# Fitting a nanobody to the mono-oxygenase ydhR

An arginine stands on a helix of the bacterial mono-oxygenase ydhR, placing a positive charge beside a patch of aromatic and aliphatic side chains. This site on the target, together with a nearby helix bearing glycine and proline, faces our binder, a 117-residue nanobody. All structures here are modelled, and the effects on binding are estimates that no experiment has tested.

Target sequence: MITAIVNFKLPADIDAQKAAELFKGSAPKYRGMKGLVRKYYLFDAEKRIGGGVYLWKSKADAEAVYTPQWQAYIAERYGAPPEIRYFETSVVVDNETDTILADAA

Starting binder: EVQLVESGGGLVQPGGSLRLSCAASGGTSETYTTGWFRQAPGKEREFVAAIDRKKGSTAYADSVKGRFTISADNSKNTAYLQMNSLKPEDTAVYYCAKINWYYDIDWGQGTLVTVSS

Folding the sequences together gives this model.
Amino acid sequence: MITAIVNFKLPADIDAQKAAELFKGSAPKYRGMKGLVRKYYLFDAEKRIGGGVYLWKSKADAEAVYTPQWQAYIAERYGAPPEIRYFETSVVVDNETDTILADAA
Amino acid sequence: EVQLVESGGGLVQPGGSLRLSCAASGGTSETYTTGWFRQAPGKEREFVAAIDRKKGSTAYADSVKGRFTISADNSKNTAYLQMNSLKPEDTAVYYCAKINWYYDIDWGQGTLVTVSS
């Protein structure tokens, strides 16, 4: 599994309440998305940073979404490209479901 | 350029029903996430419902679950919001939205729904 942390600048007129409402509208797109295990929507009003944390089954699944076209689109709309950082993720602990997800060796 | 045209708003008594329609125009046949938001007087615009038109997956605001149903007819490039058991609190301007991603949203002009006796 691989974690992608994606950050980009927030639009000037978006606050936490507006962002939360807009995030709910985008959620159906990610339900059942190929290779996506979990997604967290991120919002930092002080630093004006939005984005997501995505847990993917593979980097290929992630790159099918974070295309060069998508990154160029973000840069045009928000004035800077998204920052994307990948982390290999071998173990996930989920206390709400009392489970441990681990990669096969 | 996509243009969204809402219809079906009006005056209805509490407990009544309305069906809102959102037709997309501008030559696109692509299917993305379509949603409904509403704004009551003096309040911020809030999420109501959304549907991913490719997969059919949905999301609803807690305040409308069980009463409102979002659906789509991709052959007509149209999404619908069936609103049942309407309450005075549902009074608002309802906006159709094409949700491209995160904050990139194409908005319709809005249709007024008034629920009063």
């Amino acid at each position: 599994m691989i974690t992608a942390i994606v950050n980009f600048k927030l639009p000037a007129d978006i606050d936490a309440q507006k962002a939360a409402e807009l995030f709910k509208g985008s959620a159906p797109k990610y339900r059942g998305m190929k290779g996506l295990v979990r997604k967290y929507y991120l919002f930092d009003a002080e630093k004006r940073i939005g984005g997501g944390v995505y847990l993917w089954k593979s980097k290929a699944d992630a790159e099918a979404v974070y295309t060069p076209q998508w990154q160029a689109y973000i840069a045009e709309r928000y004035g800077a490209p998204p920052e994307i950082r990948y982390f290999e993720t071998s173990v996930v602990v989920d206390n709400e479901t009392d489970t441990i997800l681990a990669d096969a060796a | 350029e996509v243009q969204l045209v809402e219809s079906g708003g009006g005056l209805v008594q509490p407990g009544g029903s309305l069906r809102l329609s959102c037709a997309a125009s501008g030559g696109t046949s692509e299917t993305y996430t379509t949603g409904w938001f509403r704004q009551a007087p003096g309040k911020e615009r809030e999420f109501v419902a959304a549907i991913d038109r490719k997969k059919g997956s949905t999301a609803y605001a807690d305040s409308v679950k069980g009463r409102f149903t979002i659906s789509a007819d991709n052959s007509k490039n149209t999404a619908y919001l069936q609103m049942n058991s309407l309450k005075p609190e549902d009074t608002a301007v309802y906006y159709c939205a094409k949700i491209n991603w995160y904050y990139d949203i194409d908005w319709g002009q809005g249709t007024l729904v008034t629920v009063s006796s």

Numbering runs sequentially along each chain and follows no antibody scheme. At the start, the binder's CDR3 loop reaches the target's Phe8, Phe23, Arg77 and Tyr78, while CDR2 and the framework lie along target residues Glu21 to Arg31. Each step makes replacements in the baseline, the best binder so far.

## CDR3 and neighbouring loops

Problem 1. With valine in place of Ile99 and glutamate in place of Asp104, does the binder hold the target any differently?

Solution. Not really; predicted binding is about the same, and the baseline stays. Valine touches the target's Gly25 and Ser26 as isoleucine does. Glutamate keeps the hydrogen bond to target Tyr73 and the salt bridge to Arg77, so either acid appears able to reach them.

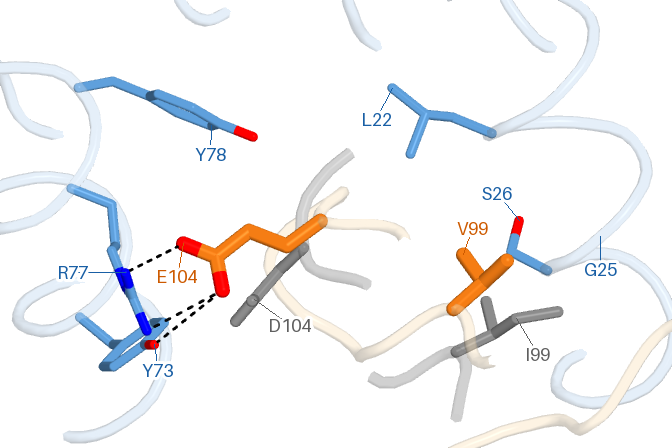
Valine at 99 and glutamate at 104 near target Gly25, Ser26, Tyr73 and Arg77, with old side chains gray, new ones orange and target residues blue. These views use one predicted model apiece and draw its polar contacts as dashes; the text goes by what most predictions agree on, which may be fewer bonds.

Problem 2. Are histidine in place of Tyr103 and valine in place of Ile105 likely to harm binding?

Solution. No, the pair is predicted to be neutral, and the baseline stays. Tyrosine spreads across the target's Phe8, Leu10, Pro11, Ile14, Ala19, Phe23 and Tyr78; histidine retains Pro11, Ile14 and Tyr78. Valine largely withdraws from target Leu22. These losses do not explain why the prediction holds up.

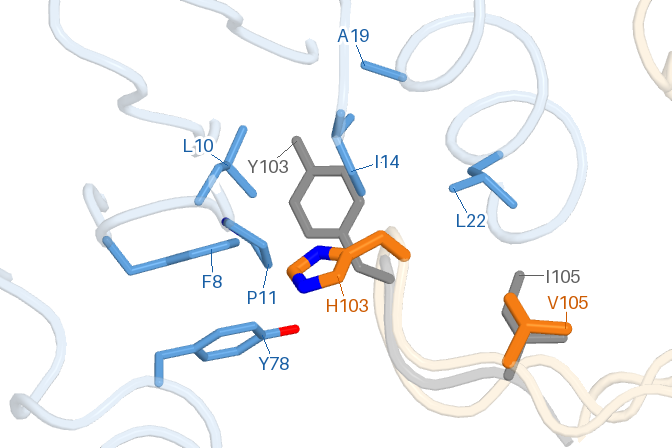
Histidine at 103 and valine at 105, with target Pro11, Ile14, Leu22 and Tyr78.

Problem 3. Is it true that methionine in place of Ala50, phenylalanine in place of Tyr102 and tyrosine in place of Asp104 would leave binding unaffected?

Solution. No, predicted binding drops sharply, and no reliable pose emerges. In the baseline, Ala50 lies against target Gly25 and Pro28, Tyr102 hydrogen-bonds to target Lys39, and Asp104 pairs with target Arg77. Crowding or lost polar bonds could be responsible, but their effects cannot be separated.

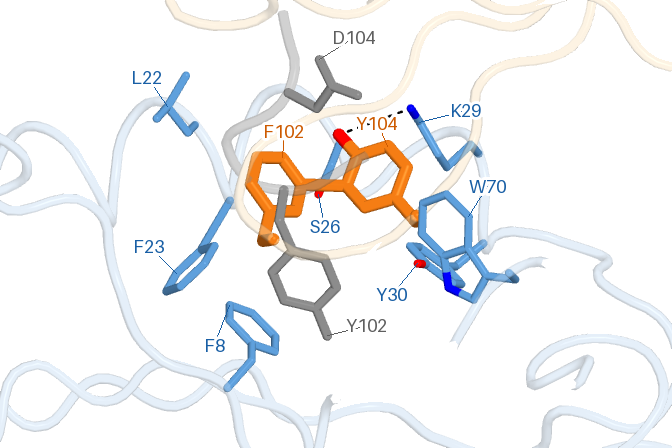
Phenylalanine at 102 and tyrosine at 104, with target Phe8, Phe23, Tyr30 and Trp70.

Problem 4. Is this binder improved by tyrosine in place of Thr33 and arginine in place of Ile99?

Solution. It appears not; modelled binding worsens greatly, and the binder's placement becomes uncertain. Thr33, in CDR1, originally grazes target Gly25 and Lys29, while Ile99 rests on Gly25 and Ser26. Glycine allows a close approach to the helix, which may leave little room for larger side chains.

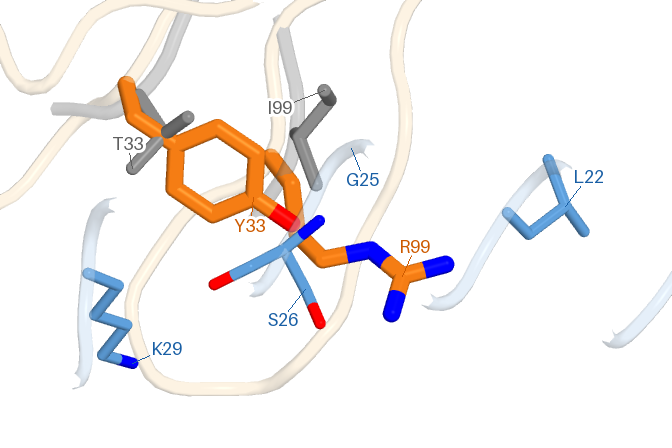
Tyrosine at 33 and arginine at 99, laid onto the baseline pose near target Gly25, Ser26 and Lys29.

Problem 5. Is the variant with aspartate in place of Thr31 and leucine in place of Tyr102 predicted to be the better binder?

Solution. Yes, it is predicted better and becomes the baseline. Leucine keeps tyrosine's contacts with target Phe8, Phe23 and Tyr41, giving up Gly51 and the hydrogen bond to Lys39. A nonpolar side chain plausibly suits these aromatic neighbours. Binder position 31 makes no lasting contact before or after, though its contribution cannot be excluded.

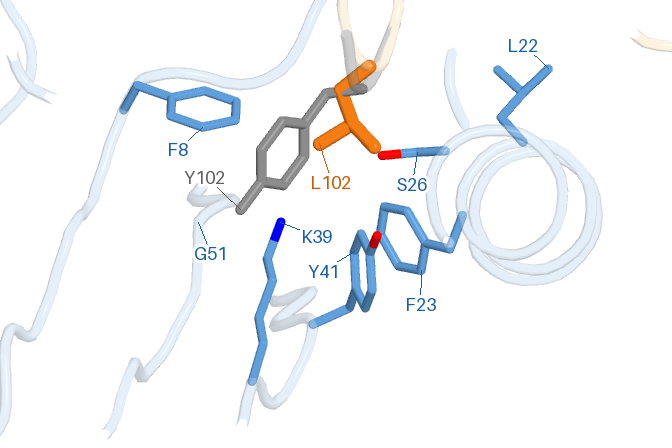
Leucine in place of Tyr102, with target Phe8, Phe23, Lys39 and Tyr41.

## CDR2 at the proline-bearing helix

Problem 6. If we swap in tryptophan in place of Asp52, does the binder hold on any differently?

Solution. Yes, it is predicted to lose much of its hold. Tryptophan still meets target Pro28 and Lys29, but the binder shifts. Framework Phe37 leaves target Leu22, and framework Phe47 loses its packing and backbone hydrogen bond with target Glu21. The large ring seems to lever the framework away.

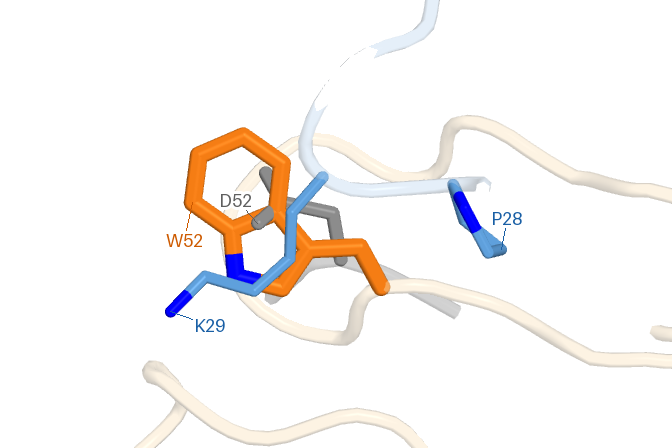
Tryptophan in place of Asp52, beside target Pro28 and Lys29.

## CDR3 at the aromatic patch

Problem 7. Are isoleucine in place of Leu102 and phenylalanine in place of Asp104 likely to be harmful?

Solution. Yes, binding is predicted to weaken. Isoleucine leaves the target's Phe8, Phe23 and Tyr41 and only brushes Ile74 and Tyr78. Phenylalanine can supply neither the hydrogen bond to target Tyr73 nor the salt bridge to Arg77. Either loss may matter, and a new salt bridge from binder Asp31 to target Lys29 apparently does not compensate.

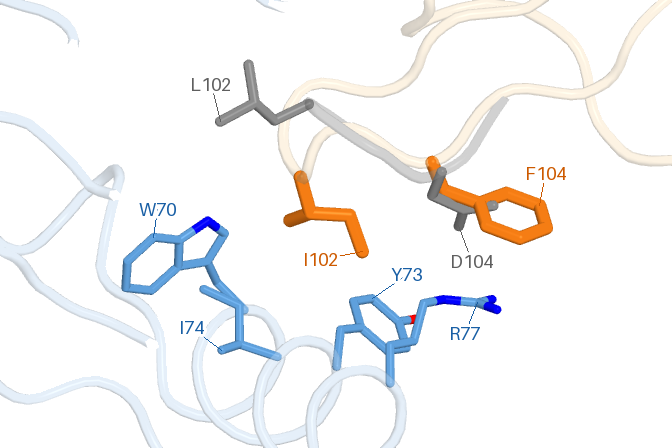
Isoleucine at 102 and phenylalanine at 104 near target Tyr73, Ile74 and Arg77, with the old binder laid onto the new pose.

Problem 8. Is it true that glutamate in place of Tyr103 and valine in place of Ile105 would leave binding unaffected?

Solution. No, computed binding drops. Tyrosine's broad packing gives way to glancing contact with target Leu10, Leu22 and Tyr78. Valine scarcely reaches Leu22, and binder Leu102 loses target Tyr41. Glutamate may be bringing a charge near nonpolar surface without finding a partner.

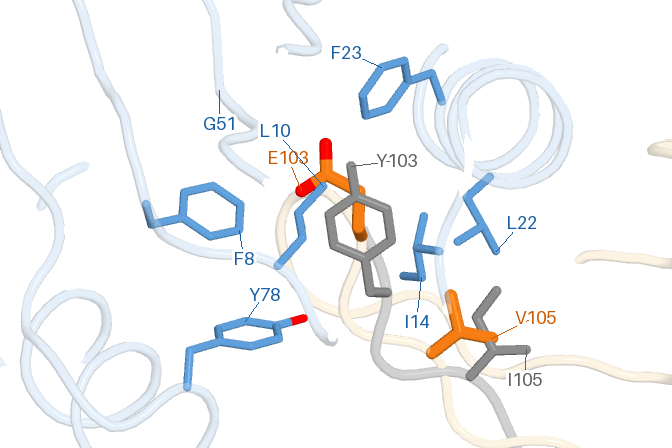
Glutamate at 103 and valine at 105, with target Leu10, Leu22 and Tyr78.

Problem 9. Is this binder improved by arginine in place of Tyr103?

Solution. It appears not; predicted binding is far worse, with no dependable pose. The ring that covers the target's nonpolar patch is gone, and a long, positive side chain may fit poorly there, near the target's own Arg77.

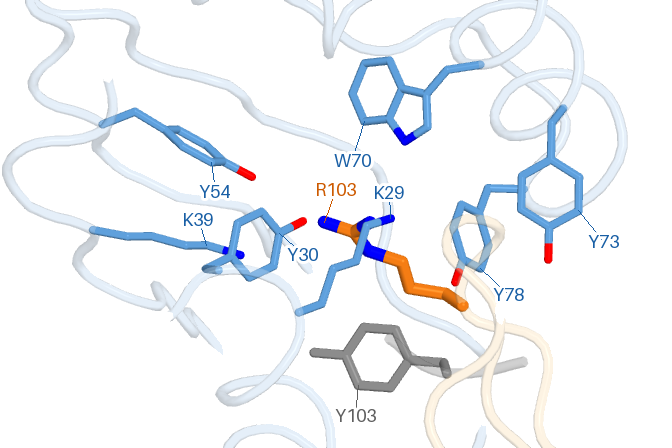
Arginine in place of Tyr103, laid onto the baseline pose, with target Trp70, Tyr73 and Tyr78.

## Along the face of CDR2

Problem 10. Is the variant with tyrosine in place of both Ala50 and Ile51, and methionine in place of Tyr103, predicted to bind better?

Solution. No, it is predicted much worse and cannot be placed with confidence. In the baseline, Ala50 fits against target Gly25 and Pro28, and Ile51 skims Pro28. Added rings could disturb that fit, although the loss of Tyr103's packing may also contribute.

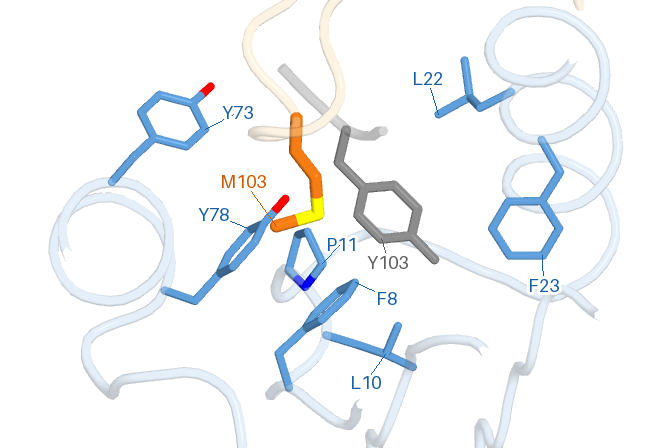
Methionine in place of Tyr103, laid onto the baseline pose near target Phe8, Leu10, Phe23 and Tyr78.

Problem 11. With threonine in place of Ala50, isoleucine in place of Ser57 and tryptophan in place of Thr58, does the binder's hold change?

Solution. Yes, its modelled hold weakens greatly, and the pose is unresolved. Isoleucine lacks the hydroxyl with which Ser57 bonds to the backbone of target Pro28. Extra bulk might also spoil Ala50's close fit or Thr58's backbone hydrogen bond to target Arg31. No single replacement can be blamed.

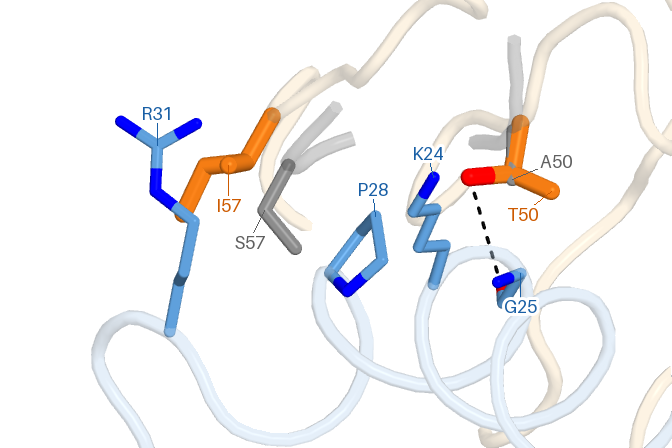
Threonine at 50 and isoleucine at 57, with target Lys24, Gly25, Pro28 and Arg31.

## Across CDR3 and CDR2

Problem 12. Is valine in place of Ile105, on its own, likely to harm binding?

Solution. No, it is predicted to help, and it joins the baseline. Isoleucine rests against target Leu22, whereas valine hardly reaches it, so the contacts do not explain the gain. The variant in step 8 differs from this one only by Glu103, which implicates glutamate in that earlier decline.

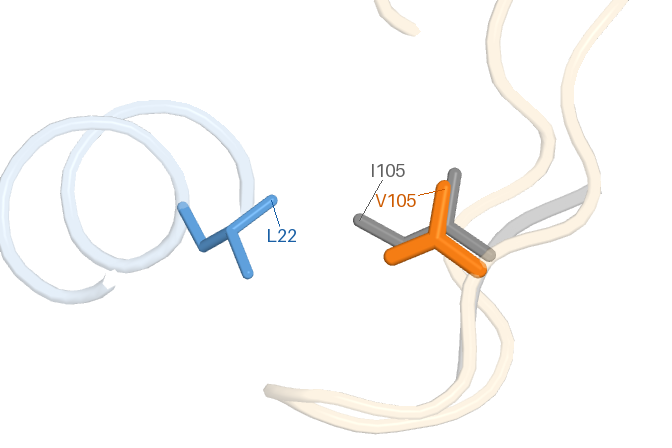
Valine in place of Ile105, beside target Leu22.

Problem 13. Is it true that proline in place of Asp52 and methionine in place of Trp101 would leave binding unaffected?

Solution. No, predicted binding falls steeply, and the binder docks differently. Position 52 moves from target Pro28 and Lys29 to Arg77. Tryptophan's contacts with target Trp70, Tyr73 and Ile74 disappear, leaving methionine against Pro11 and Tyr78. A constrained CDR2 backbone, the missing ring, or both could be the cause.

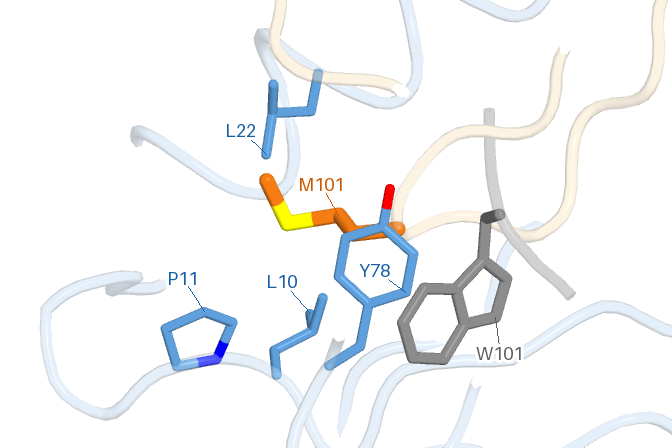
Methionine in place of Trp101 near target Pro11 and Tyr78, with the old binder laid onto the new pose.

Problem 14. Is this binder improved by phenylalanine in place of Leu102?

Solution. It appears not; computed binding worsens. The ring keeps target Phe8 but trades Phe23 and Tyr41 for Trp70, Ile74 and Tyr78. Leaving the Phe23 side of the patch may cost more than is gained from new backbone hydrogen bonds linking binder Trp101 and Asp104 to target Tyr78.

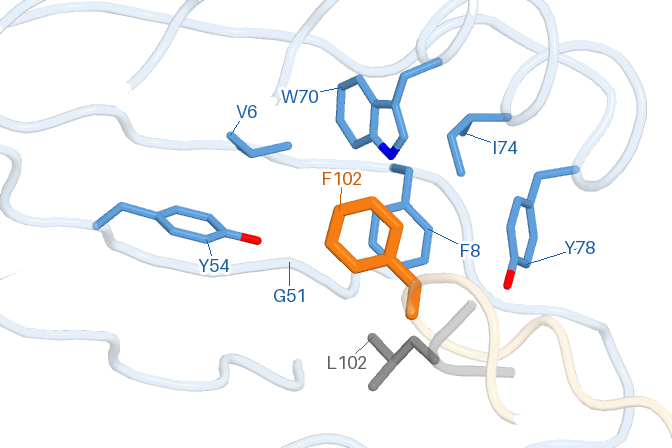
Phenylalanine in place of Leu102, with target Phe8, Trp70, Ile74 and Tyr78.

Problem 15. Is the variant with proline in place of Asp52 and isoleucine in place of Val105 predicted to be the better binder?

Solution. No, it is predicted far worse and has no trustworthy pose. Isoleucine merely restores the previous baseline's residue near target Leu22, so proline is the likelier cause. Its rigid backbone may distort CDR2 where aspartate meets target Pro28 and Lys29.

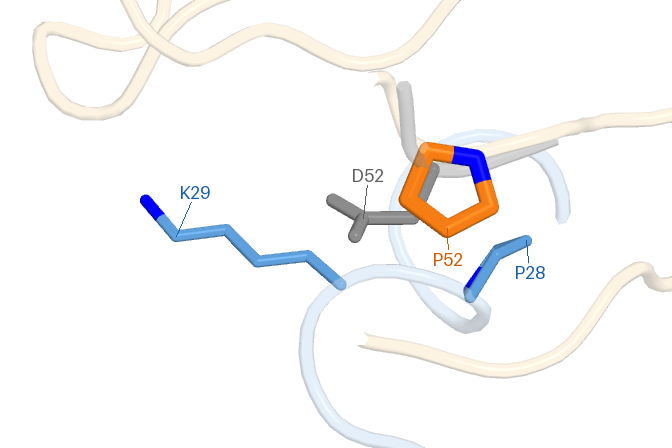
Proline in place of Asp52, laid onto the baseline pose beside target Pro28 and Lys29.

Problem 16. If we swap in only valine in place of Ile99, does the binder hold on any differently?

Solution. Yes, it is expected to hold less well. Valine keeps target Gly25 and adds Ser26, while binder Thr33 gains target Pro28, so the contacts offer no clear reason. The neutral result in step 1 involves a different baseline and an accompanying replacement.

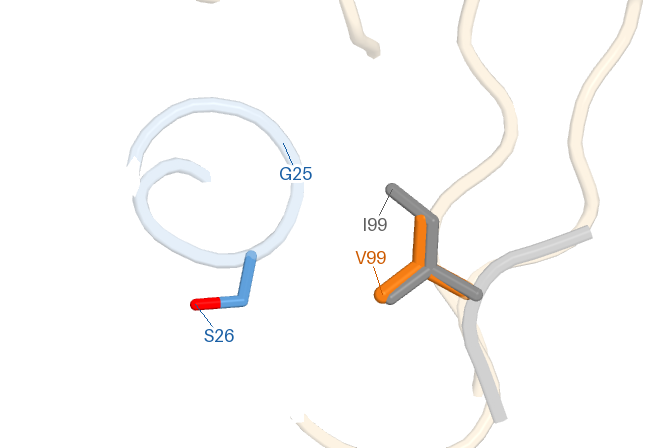
Valine in place of Ile99, beside target Gly25 and Ser26.

Problem 17. Are aspartate in place of Ser29, phenylalanine in place of Leu102 and aspartate in place of Tyr103 likely to be harmful?

Solution. No, together they are predicted to be beneficial, and they enter the baseline. Asp103 gives up much of tyrosine's packing but stays against target Ile14 and Tyr78. It adds a salt bridge and a backbone hydrogen bond to Arg77, plus a hydrogen bond to Tyr78. Phe102 keeps target Phe8 and Phe23, loses Tyr41, and takes over Leu10 and Leu22 from the departed tyrosine. Binder position 29 has no stable contact either way.

Since Phe102 alone is unfavourable, the neighbours may cooperate, with aspartate freeing space that the ring fills. No variant separates this from an effect of Asp29.

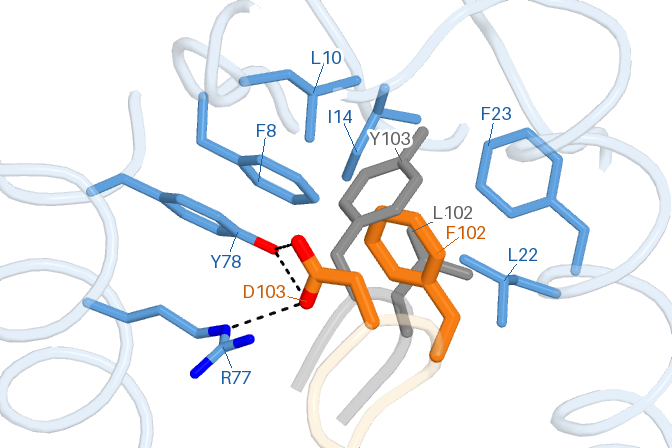
Phenylalanine at 102 and aspartate at 103, with target Phe8, Leu10, Leu22, Phe23, Arg77 and Tyr78.

## What ydhR wants from a binder

The design from step 17 is the best overall and is predicted to bind far better than the start. It carries Asp29, Asp31, Phe102, Asp103 and Val105.

Final binder: EVQLVESGGGLVQPGGSLRLSCAASGGTDEDYTTGWFRQAPGKEREFVAAIDRKKGSTAYADSVKGRFTISADNSKNTAYLQMNSLKPEDTAVYYCAKINWFDDVDWGQGTLVTVSS

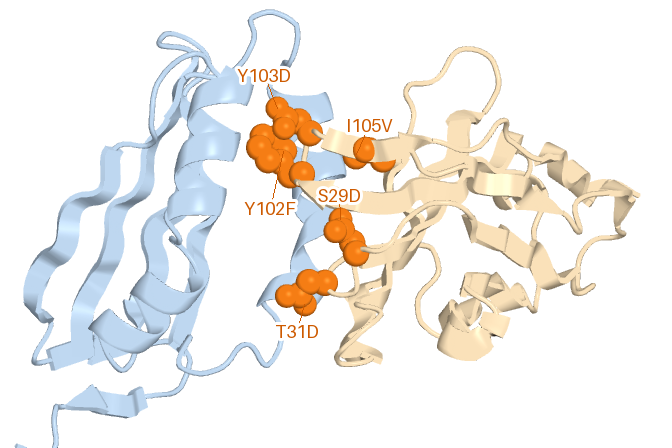
The whole final complex, with the target pale blue, the binder pale orange and side chains that differ from the start as orange spheres.

The predictions favor a CDR3 with hydrophobic residues followed by acids. Trp101 lies against target Phe8, Trp70, Tyr73 and Ile74. Position 102 does best when it reaches both Phe8 and Phe23, as leucine beside Tyr103 or, in the best design, phenylalanine beside Asp103. Asp103 and Asp104 share the target's Arg77 and hydrogen-bond to its Tyr78 and Tyr73, respectively. Positions 102 and 103 are best chosen together, since glutamate and arginine at 103 both fare poorly beside leucine.

Along the target's Glu21 to Arg31 stretch, the predictions favor keeping the binder's close fit: aromatic framework Phe37 and Phe47, small Ala50, compact Asp52, Ile99, and hydrogen bonds from Lys55, Ser57 and Thr58. Valine is preferred to isoleucine at 105, for reasons that remain unclear.

They argue against tryptophan or proline at 52. Less firmly, because the evidence comes from combined replacements, they also discourage added bulk at 33, 50, 57 and 58, arginine at 99, and trading the acid at 104 for an aromatic ring.